Designing a minibinder against an Actinoplanes ferrugineus oxidase-domain protein

The target was the pyridoxamine 5'-phosphate oxidase N-terminal domain-containing protein of Actinoplanes ferrugineus.

Target sequence: MGRAGICRDMSDLAEEKFVSLTTYRRTGVPVAVPVWIARDGDEWVVTTPADTGKVRRLRHDPRVEMRPSSRFGRVEPDAEVVGGTARVIEDPATCRRMADPIRRKYGVQYRVMLFLEKLFSRKSRDRVILRITPGAAG

Starting binder, 67 residues: QLKRLSPKEKEDVFEERIKDIEEALTKGREEEAQERFDEMLKFFQERGYSPEEIKSLFYQFFGQRYN

Structure prediction before any mutation:
Amino acid sequence: MGRAGICRDMSDLAEEKFVSLTTYRRTGVPVAVPVWIARDGDEWVVTTPADTGKVRRLRHDPRVEMRPSSRFGRVEPDAEVVGGTARVIEDPATCRRMADPIRRKYGVQYRVMLFLEKLFSRKSRDRVILRITPGAAG
Amino acid sequence: QLKRLSPKEKEDVFEERIKDIEEALTKGREEEAQERFDEMLKFFQERGYSPEEIKSLFYQFFGQRYN
Repeated sequence: MGRAGICRDMSDLAEEKFVSLTTYRRTGVPVAVPVWIARDGDEWVVTTPADTGKVRRLRHDPRVEMRPSSRFGRVEPDAEVVGGTARVIEDPATCRRMADPIRRKYGVQYRVMLFLEKLFSRKSRDRVILRITPGAAG
Repeated sequence: QLKRLSPKEKEDVFEERIKDIEEALTKGREEEAQERFDEMLKFFQERGYSPEEIKSLFYQFFGQRYN
């Protein structure tokens, strides 16, 4: 299988509605949560509120692992694990542009998510983008 | 106070309520979407779910958990 197959395999993970994203505490303890994910070129993008544990963990350990997941975190026992490294993108204008693939993939549900976030929060929450480069988690 | 739902029922009911909100927003009926949201909150609160538990379901449903 040539490079086209490798690119297709990256697209396969990004075709999942949810992936279980694993990040690591300083102690090495893994924390896995389901996230929305979209492909952007040879990388993936994830939108998440800035004040979350996953963002805090990624600032000192950029390793991630990903598996296909249900929306509530169920993962098949033999699911393939895809590793990578994540950068936290915080600049608001950059985050808006990098969210375009997410908006395209999730459509009206992206709008519903923002509508509800406003209702569940007393104020708008700052959001970041996790930009993930596939590769062996190190 | 009504009985809590099983985990699967909770997920299924939440999803149905979200679809009602989605339908309203797709039609540009933001006031209706607000009403569907308030009804969803009432439904779960009547069954003993706290506001924080309902908020957690929202974050889980859209892959936006705070963990």

Every structure and outcome described here was computed by prediction, and none was measured.

The first variant carried the binder swaps Glu11Leu and Leu25Arg, both in helix 1, and was predicted to bind far less well than the starting design. Leu25 had rested on the target's Val112 and Phe115 and made a backbone hydrogen bond to its Arg111. Arginine kept only the Phe115 contact, and its charge may have been unwelcome beside Arg111. Leu11 touched the target's Phe72 as glutamate had, but could have shared the blame. The starting design remained the current lead.

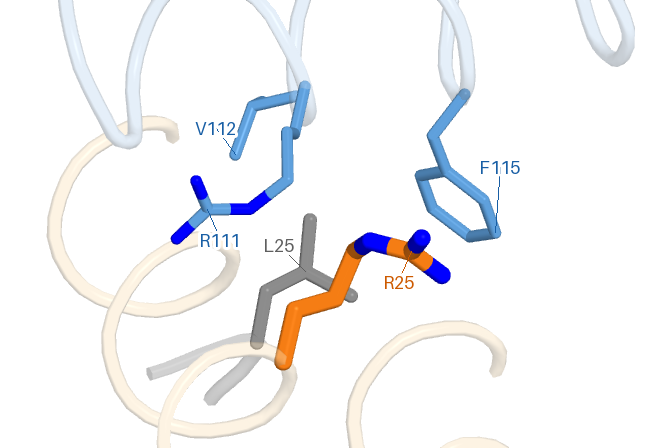
Leu25Arg beside the target's Arg111, Val112 and Phe115, with the old side chain gray, the new one orange and target residues blue. In every panel, a dashed line is a polar contact in that particular model; some don't hold up in repeat predictions, and the text doesn't count them.

With Gln34Leu in helix 2 and Tyr66Ser in the C-terminal loop, the binder was predicted to be stronger than the current lead. Gln34 had touched the target's Leu119, whereas leucine also reached Phe115, plausibly a better match for these nonpolar neighbors. Ser66 gave up tyrosine's contacts with the target's Pro49 and Thr52 but kept the main-chain hydrogen bond to Gly53. Neither swap could be credited alone, and both were carried forward in the new lead.

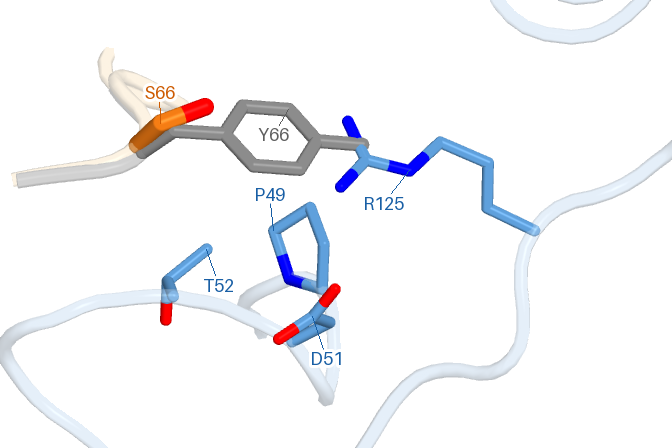
Tyr66Ser near the target's Pro49, Asp51, Thr52 and Arg125.

For Glu11Ala with Leu25Phe, predicted binding held steady against the current lead. Ala11 still touched the target's Phe72. Phe25 lost the backbone hydrogen bond to the target's Arg111 but lay against that residue, Val112 and Phe115, suggesting that another hydrophobic side chain could serve here. The lead was unchanged.

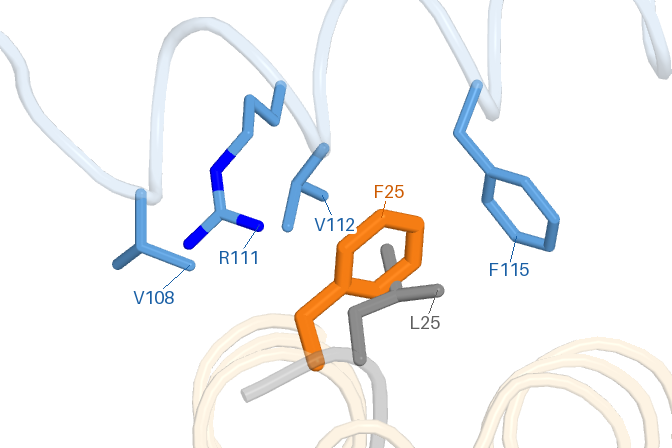
Leu25Phe among the target's Val108, Arg111, Val112 and Phe115.

Together, Glu11Leu, Ile54Phe and Gly63Tyr pushed predicted binding sharply downward. Leu11 slipped off the target's Phe72, while Phe54, in helix 3, stayed on its Phe120. Gly63, just beyond that helix, had only grazed the target's Phe18, Pro34, Val35 and Trp36. Tyrosine pressed against them all and hydrogen-bonded to the backbone of Arg71, yet the binder's Leu25, Leu41 and Tyr59 lost interactions elsewhere. A ring placed where only glycine had sat may have shifted the binder. The variant was discarded.

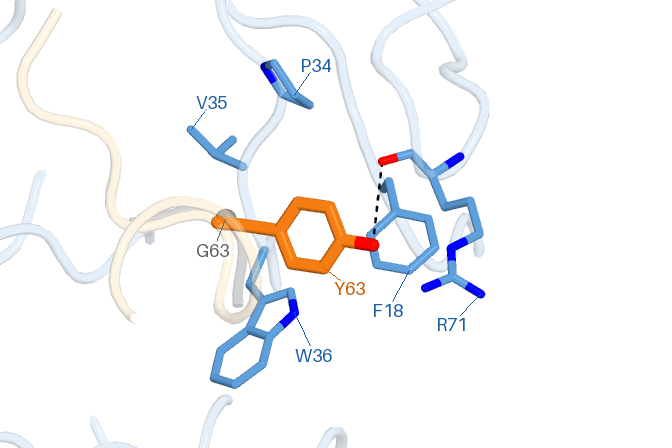
Gly63Tyr with the target's Phe18, Pro34, Val35, Trp36 and Arg71.

A variant bearing Leu34Gly, Phe62Met and Gln64Thr fell far short of the current lead in predicted binding. Gly34, without a side chain, barely reached the target's Phe115 and left Leu119. At the end of helix 3, Phe62 had nestled among the target's Trp36, Gln109, Val112, Met113 and Leu116; methionine retained only Trp36 and Met113, adding a backbone hydrogen bond to Trp36. In the loop, Thr64 lost glutamine's hydrogen bond to the target's Arg127. Any of these losses could have mattered, and no swap was kept.

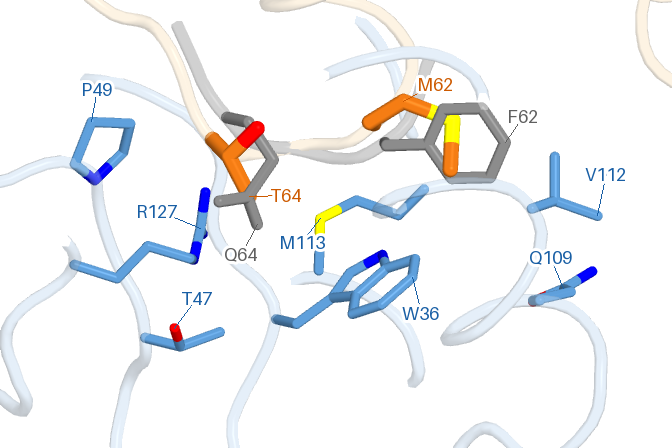
Phe62Met and Gln64Thr with target residues including Trp36, Val112, Met113 and Arg127.

Carrying Leu25Val and Tyr59Asp, the binder was expected to bind about as well as the current lead, which stayed in place. The shorter Val25 touched the target's Arg111 and Val112 but lost Phe115 and the backbone hydrogen bond. In helix 3, Tyr59 had hydrogen-bonded to the target's Ser121 and Arg125, whereas aspartate made no lasting contact. Those polar bonds apparently contributed little, perhaps because water could replace them.

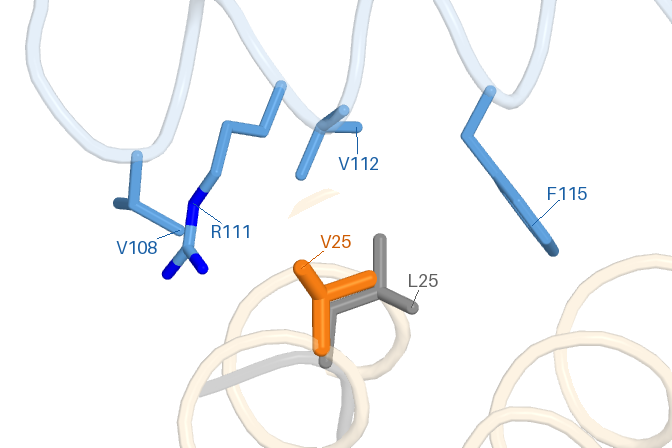
Leu25Val near the target's Val108, Arg111, Val112 and Phe115.

With Ile21Tyr, Phe58Leu and Tyr59Phe, modelled binding deteriorated greatly. Ile21, in helix 1, had sat on the target's Phe115, but tyrosine only brushed Val112, and the binder's Glu22 and Leu25 also lost contacts. In helix 3, Phe58 had spanned the target's Met113, Leu116, Glu117 and Phe120; leucine kept only Phe120. Phe59, lacking a hydroxyl, exchanged its hydrogen bonds for contact with Glu117. A disturbed helix 1 was one plausible cause, though no swap was isolated, and all were dropped.

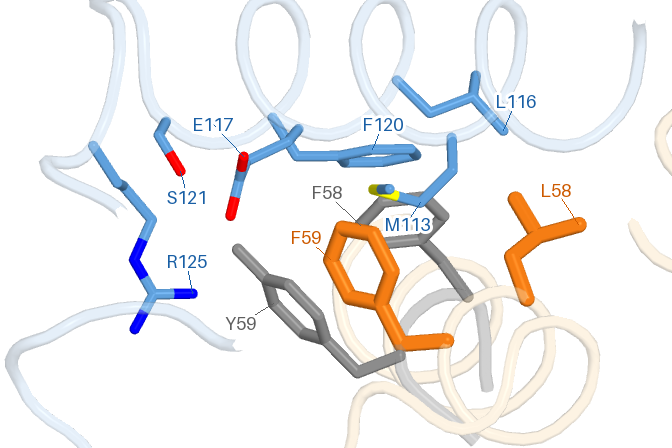
Phe58Leu and Tyr59Phe with the target's Met113, Leu116, Glu117, Phe120, Ser121 and Arg125.

The combination of Glu11Arg, Phe58Ser and Gln60Ala moved predicted binding upward. Arg11 and, in helix 3, Ala60 both stayed against the target's Phe72, which the binder's Leu57 now reached too. Arginine can lie favorably against an aromatic ring, and the smaller side chains may have let helix 3 settle differently. Ser58 kept only the target's Phe120, so phenylalanine's broad contact had apparently been dispensable. The contacts did not reveal which swap helped, and all three passed into the new lead.

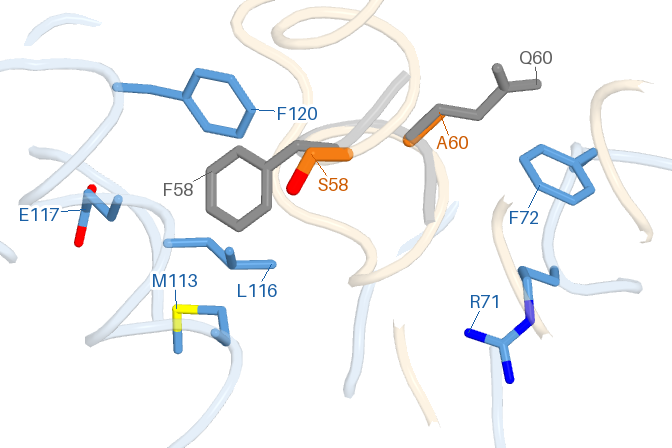
Phe58Ser and Gln60Ala with target residues including Phe72, Met113, Leu116 and Phe120.

The variant with Glu22Trp and Leu57Val was predicted to underperform the current lead and was set aside. From helix 1, Glu22 had lain along the target's Val108 and Val112 and hydrogen-bonded to Gln109. Tryptophan kept only Val108, while the shorter Val57 no longer reached the target's Phe72. Either the lost polar bond or the lost packing could have explained the decline.

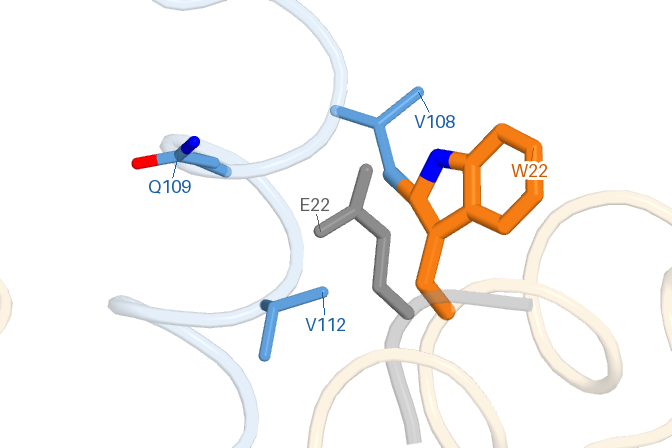
Glu22Trp beside the target's Val108, Gln109 and Val112.

Given Ile18Leu, Leu34Glu and Phe62Ala, the binder was predicted to be much weaker than the current lead. Leu18, in helix 1, made firmer contact with the target's Leu116. However, Glu34 brought a charge against the target's Phe115 and lost Leu119, and Ala62 lost Gln109, Val112 and Leu116. Removing hydrophobic bulk at these two positions was the likeliest cause, and the lead stood.

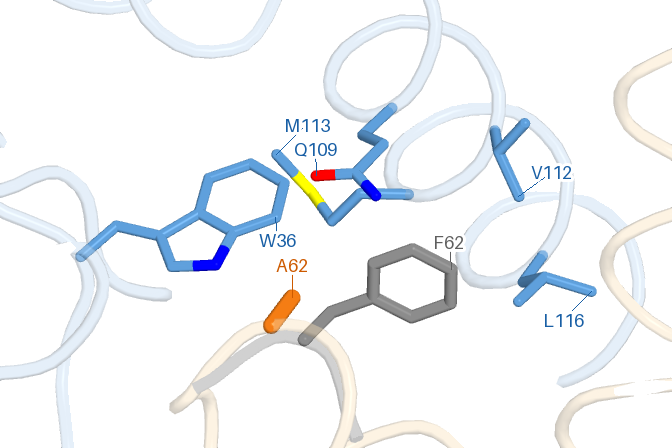
Phe62Ala among the target's Trp36, Gln109, Val112, Met113 and Leu116.

For Ile54Met, Phe61Leu and Gln64Ser, computed binding dropped steeply. Met54 stayed on the target's Phe120, and Ser64 kept the hydrogen bond to Arg127 while trading Met113 for Pro49. In helix 3, Leu61 still touched the target's Arg71 but lacked the backbone hydrogen bond that Phe61 had made, and the binder's Leu57 and Ala60 both left the target's Phe72. The aromatic ring may have helped seat this part of the helix. None of the swaps was retained.

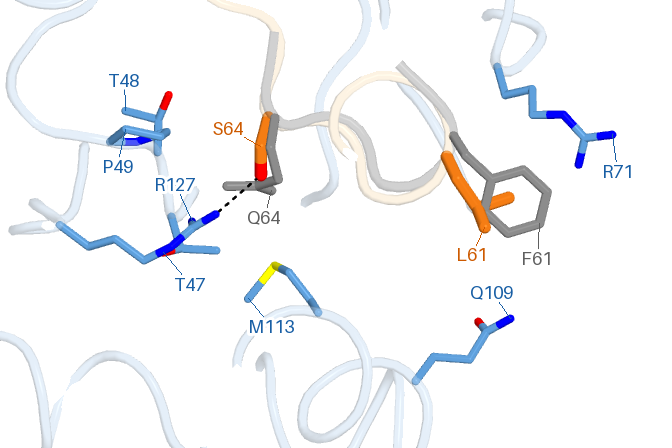
Gln64Ser and Phe61Leu with target residues including Pro49, Arg71, Met113 and Arg127.

Leu34Lys, Leu41Lys and Ser58Pro together drove predicted binding far downward, leaving the lead unchanged. Lys34 kept the target's Leu119 but lost Phe115, and Lys41, also in helix 2, placed a charged side chain on Phe120. Pro58 added contact with the target's Leu116, but proline lacks the amide hydrogen that a helix needs. Charge on a nonpolar surface and a distorted helix 3 were both reasonable explanations.

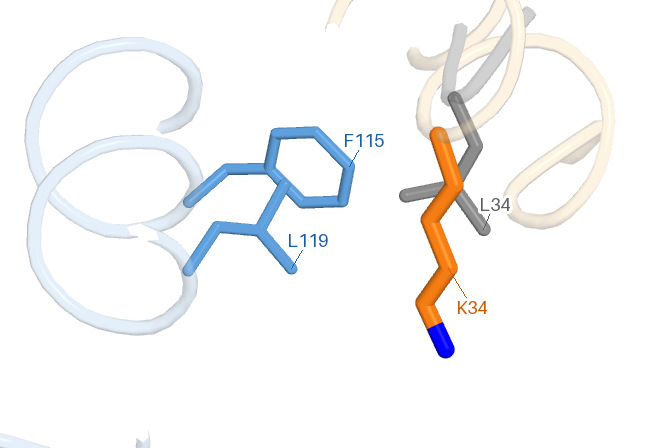
Leu34Lys beside the target's Phe115 and Leu119.

A variant with Arg36Lys, Leu41Arg and Ser66Lys roughly matched the current lead in predicted binding and was not adopted. Binder position 36, in helix 2, made no sustained target contact with either residue. Arg41 lost the target's Phe120 at no evident cost, which suggested that the preceding decline owed more to position 34 or 58. Lys66 preserved the hydrogen bond to the target's Gly53, a main-chain interaction that needs no particular side chain.

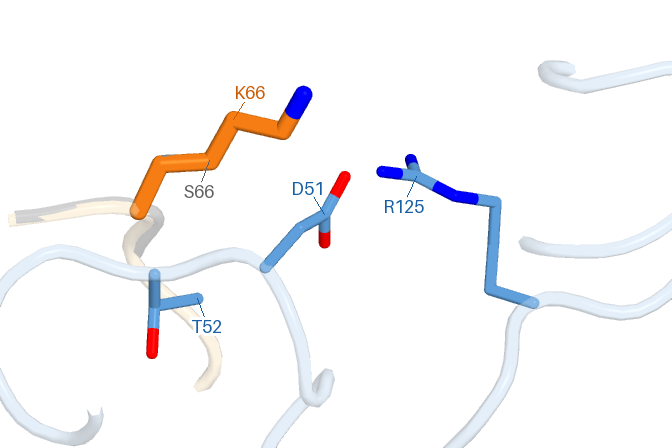
Ser66Lys near the target's Asp51, Thr52 and Arg125.

With Leu25Ile, Phe37Tyr and Arg65Ser, the binder was expected to be about as strong as the current lead, which was kept. Ile25 preserved leucine's interactions with the target's Arg111, Val112 and Phe115. In helix 2, Tyr37 covered the target's Leu116, Leu119 and Phe120 as phenylalanine had. Ser65, in the loop, lost the target's Val33 but kept the backbone hydrogen bond to Lys54. The essential chemistry seemed to have survived at each site.

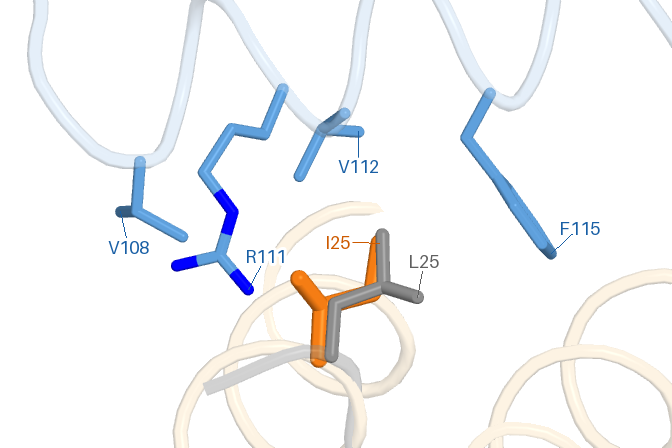
Leu25Ile among the target's Val108, Arg111, Val112 and Phe115.

For Ala60Met with Phe61Gln, predicted binding worsened, and neither swap was carried forward. Met60 still touched the target's Phe72, but the binder's Leu57 no longer did. Gln61 hydrogen-bonded to the target's Arg71 in place of phenylalanine's packing and backbone bond. As with Leu61, loss of the ring may have been costly, although crowding by methionine could not be excluded.

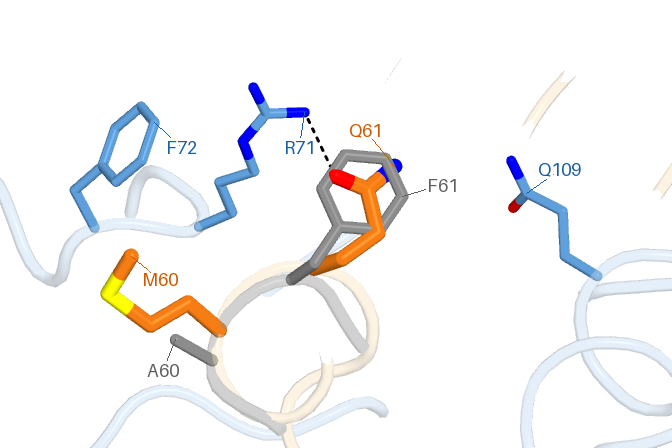
Phe61Gln and Ala60Met with the target's Arg71, Phe72 and Gln109.

Ile54Leu and Lys55Gln, both in helix 3, left predicted binding essentially where it was. Both new side chains remained on the target's Phe120, and Gln55 added a hydrogen bond to Ser121. Such a bond may do little more than replace one to water, and the lead did not change.

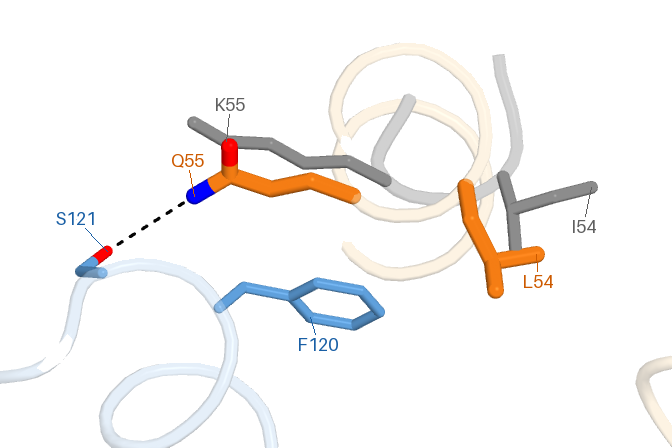
Lys55Gln and Ile54Leu beside the target's Phe120 and Ser121.

The variant pairing Lys55Gln with Ser66Ala was predicted to perform about like the current lead and did not replace it. Gln55 again touched the target's Phe120, this time without the Ser121 bond. Ala66 kept the main-chain bond to the target's Gly53, suggesting that serine's hydroxyl was unnecessary.

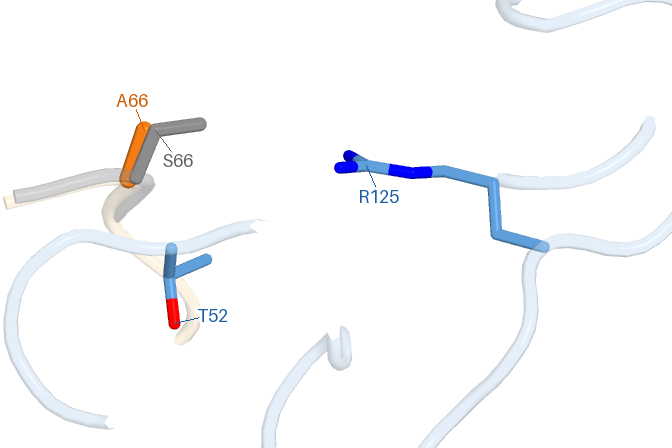
Ser66Ala near the target's Thr52 and Arg125.

The best design overall thus carried Glu11Arg, Gln34Leu, Phe58Ser, Gln60Ala and Tyr66Ser. It was predicted to bind far better than the starting design, with a confidently modelled interface.

Final binder: QLKRLSPKEKRDVFEERIKDIEEALTKGREEEALERFDEMLKFFQERGYSPEEIKSLSYAFFGQRSN

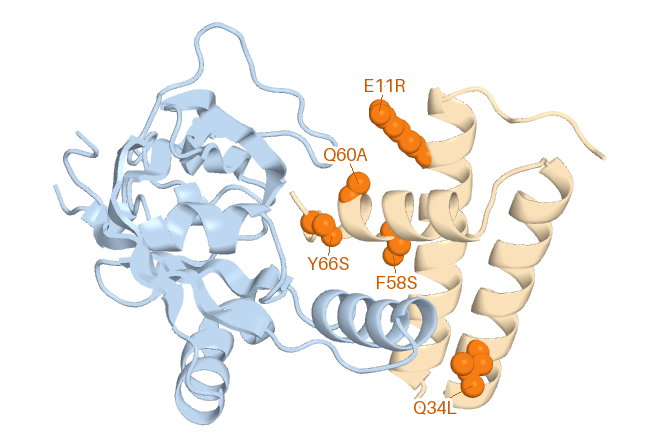
The whole final complex, with the target pale blue, the binder pale orange and side chains that differ from the start as orange spheres.

Because swaps were always tested in groups, preferences at single positions remain inferences. The predictions favored hydrophobic coverage of the target helix bearing Val112, Phe115, Leu116, Leu119 and Phe120. On the binder, this meant isoleucine at 21, a nonpolar residue at 25, leucine at 34, an aromatic ring at 37, isoleucine or leucine at 54, and phenylalanine at 62, which also reached the target's Trp36. Binder Glu22 supplied a hydrogen bond to the target's Gln109.

Around the target's Arg71 and Phe72, the predictions favored binder Phe61, Leu57 and Arg11, together with small residues at 58 and 60. In the binder's tail, they favored Gly63, Gln64 reaching the target's Arg127, and backbone hydrogen bonds from positions 65 to 67 to the target's Gly53, Lys54 and Arg57. Binder positions 36, 41, 55, 59, 65 and 66 tolerated substitution. The changes to avoid, on these predictions, were arginine at 25, charge or glycine at 34, bulky rings at 21, 22 or 63, proline within helix 3, and loss of the aromatic rings at 61 and 62.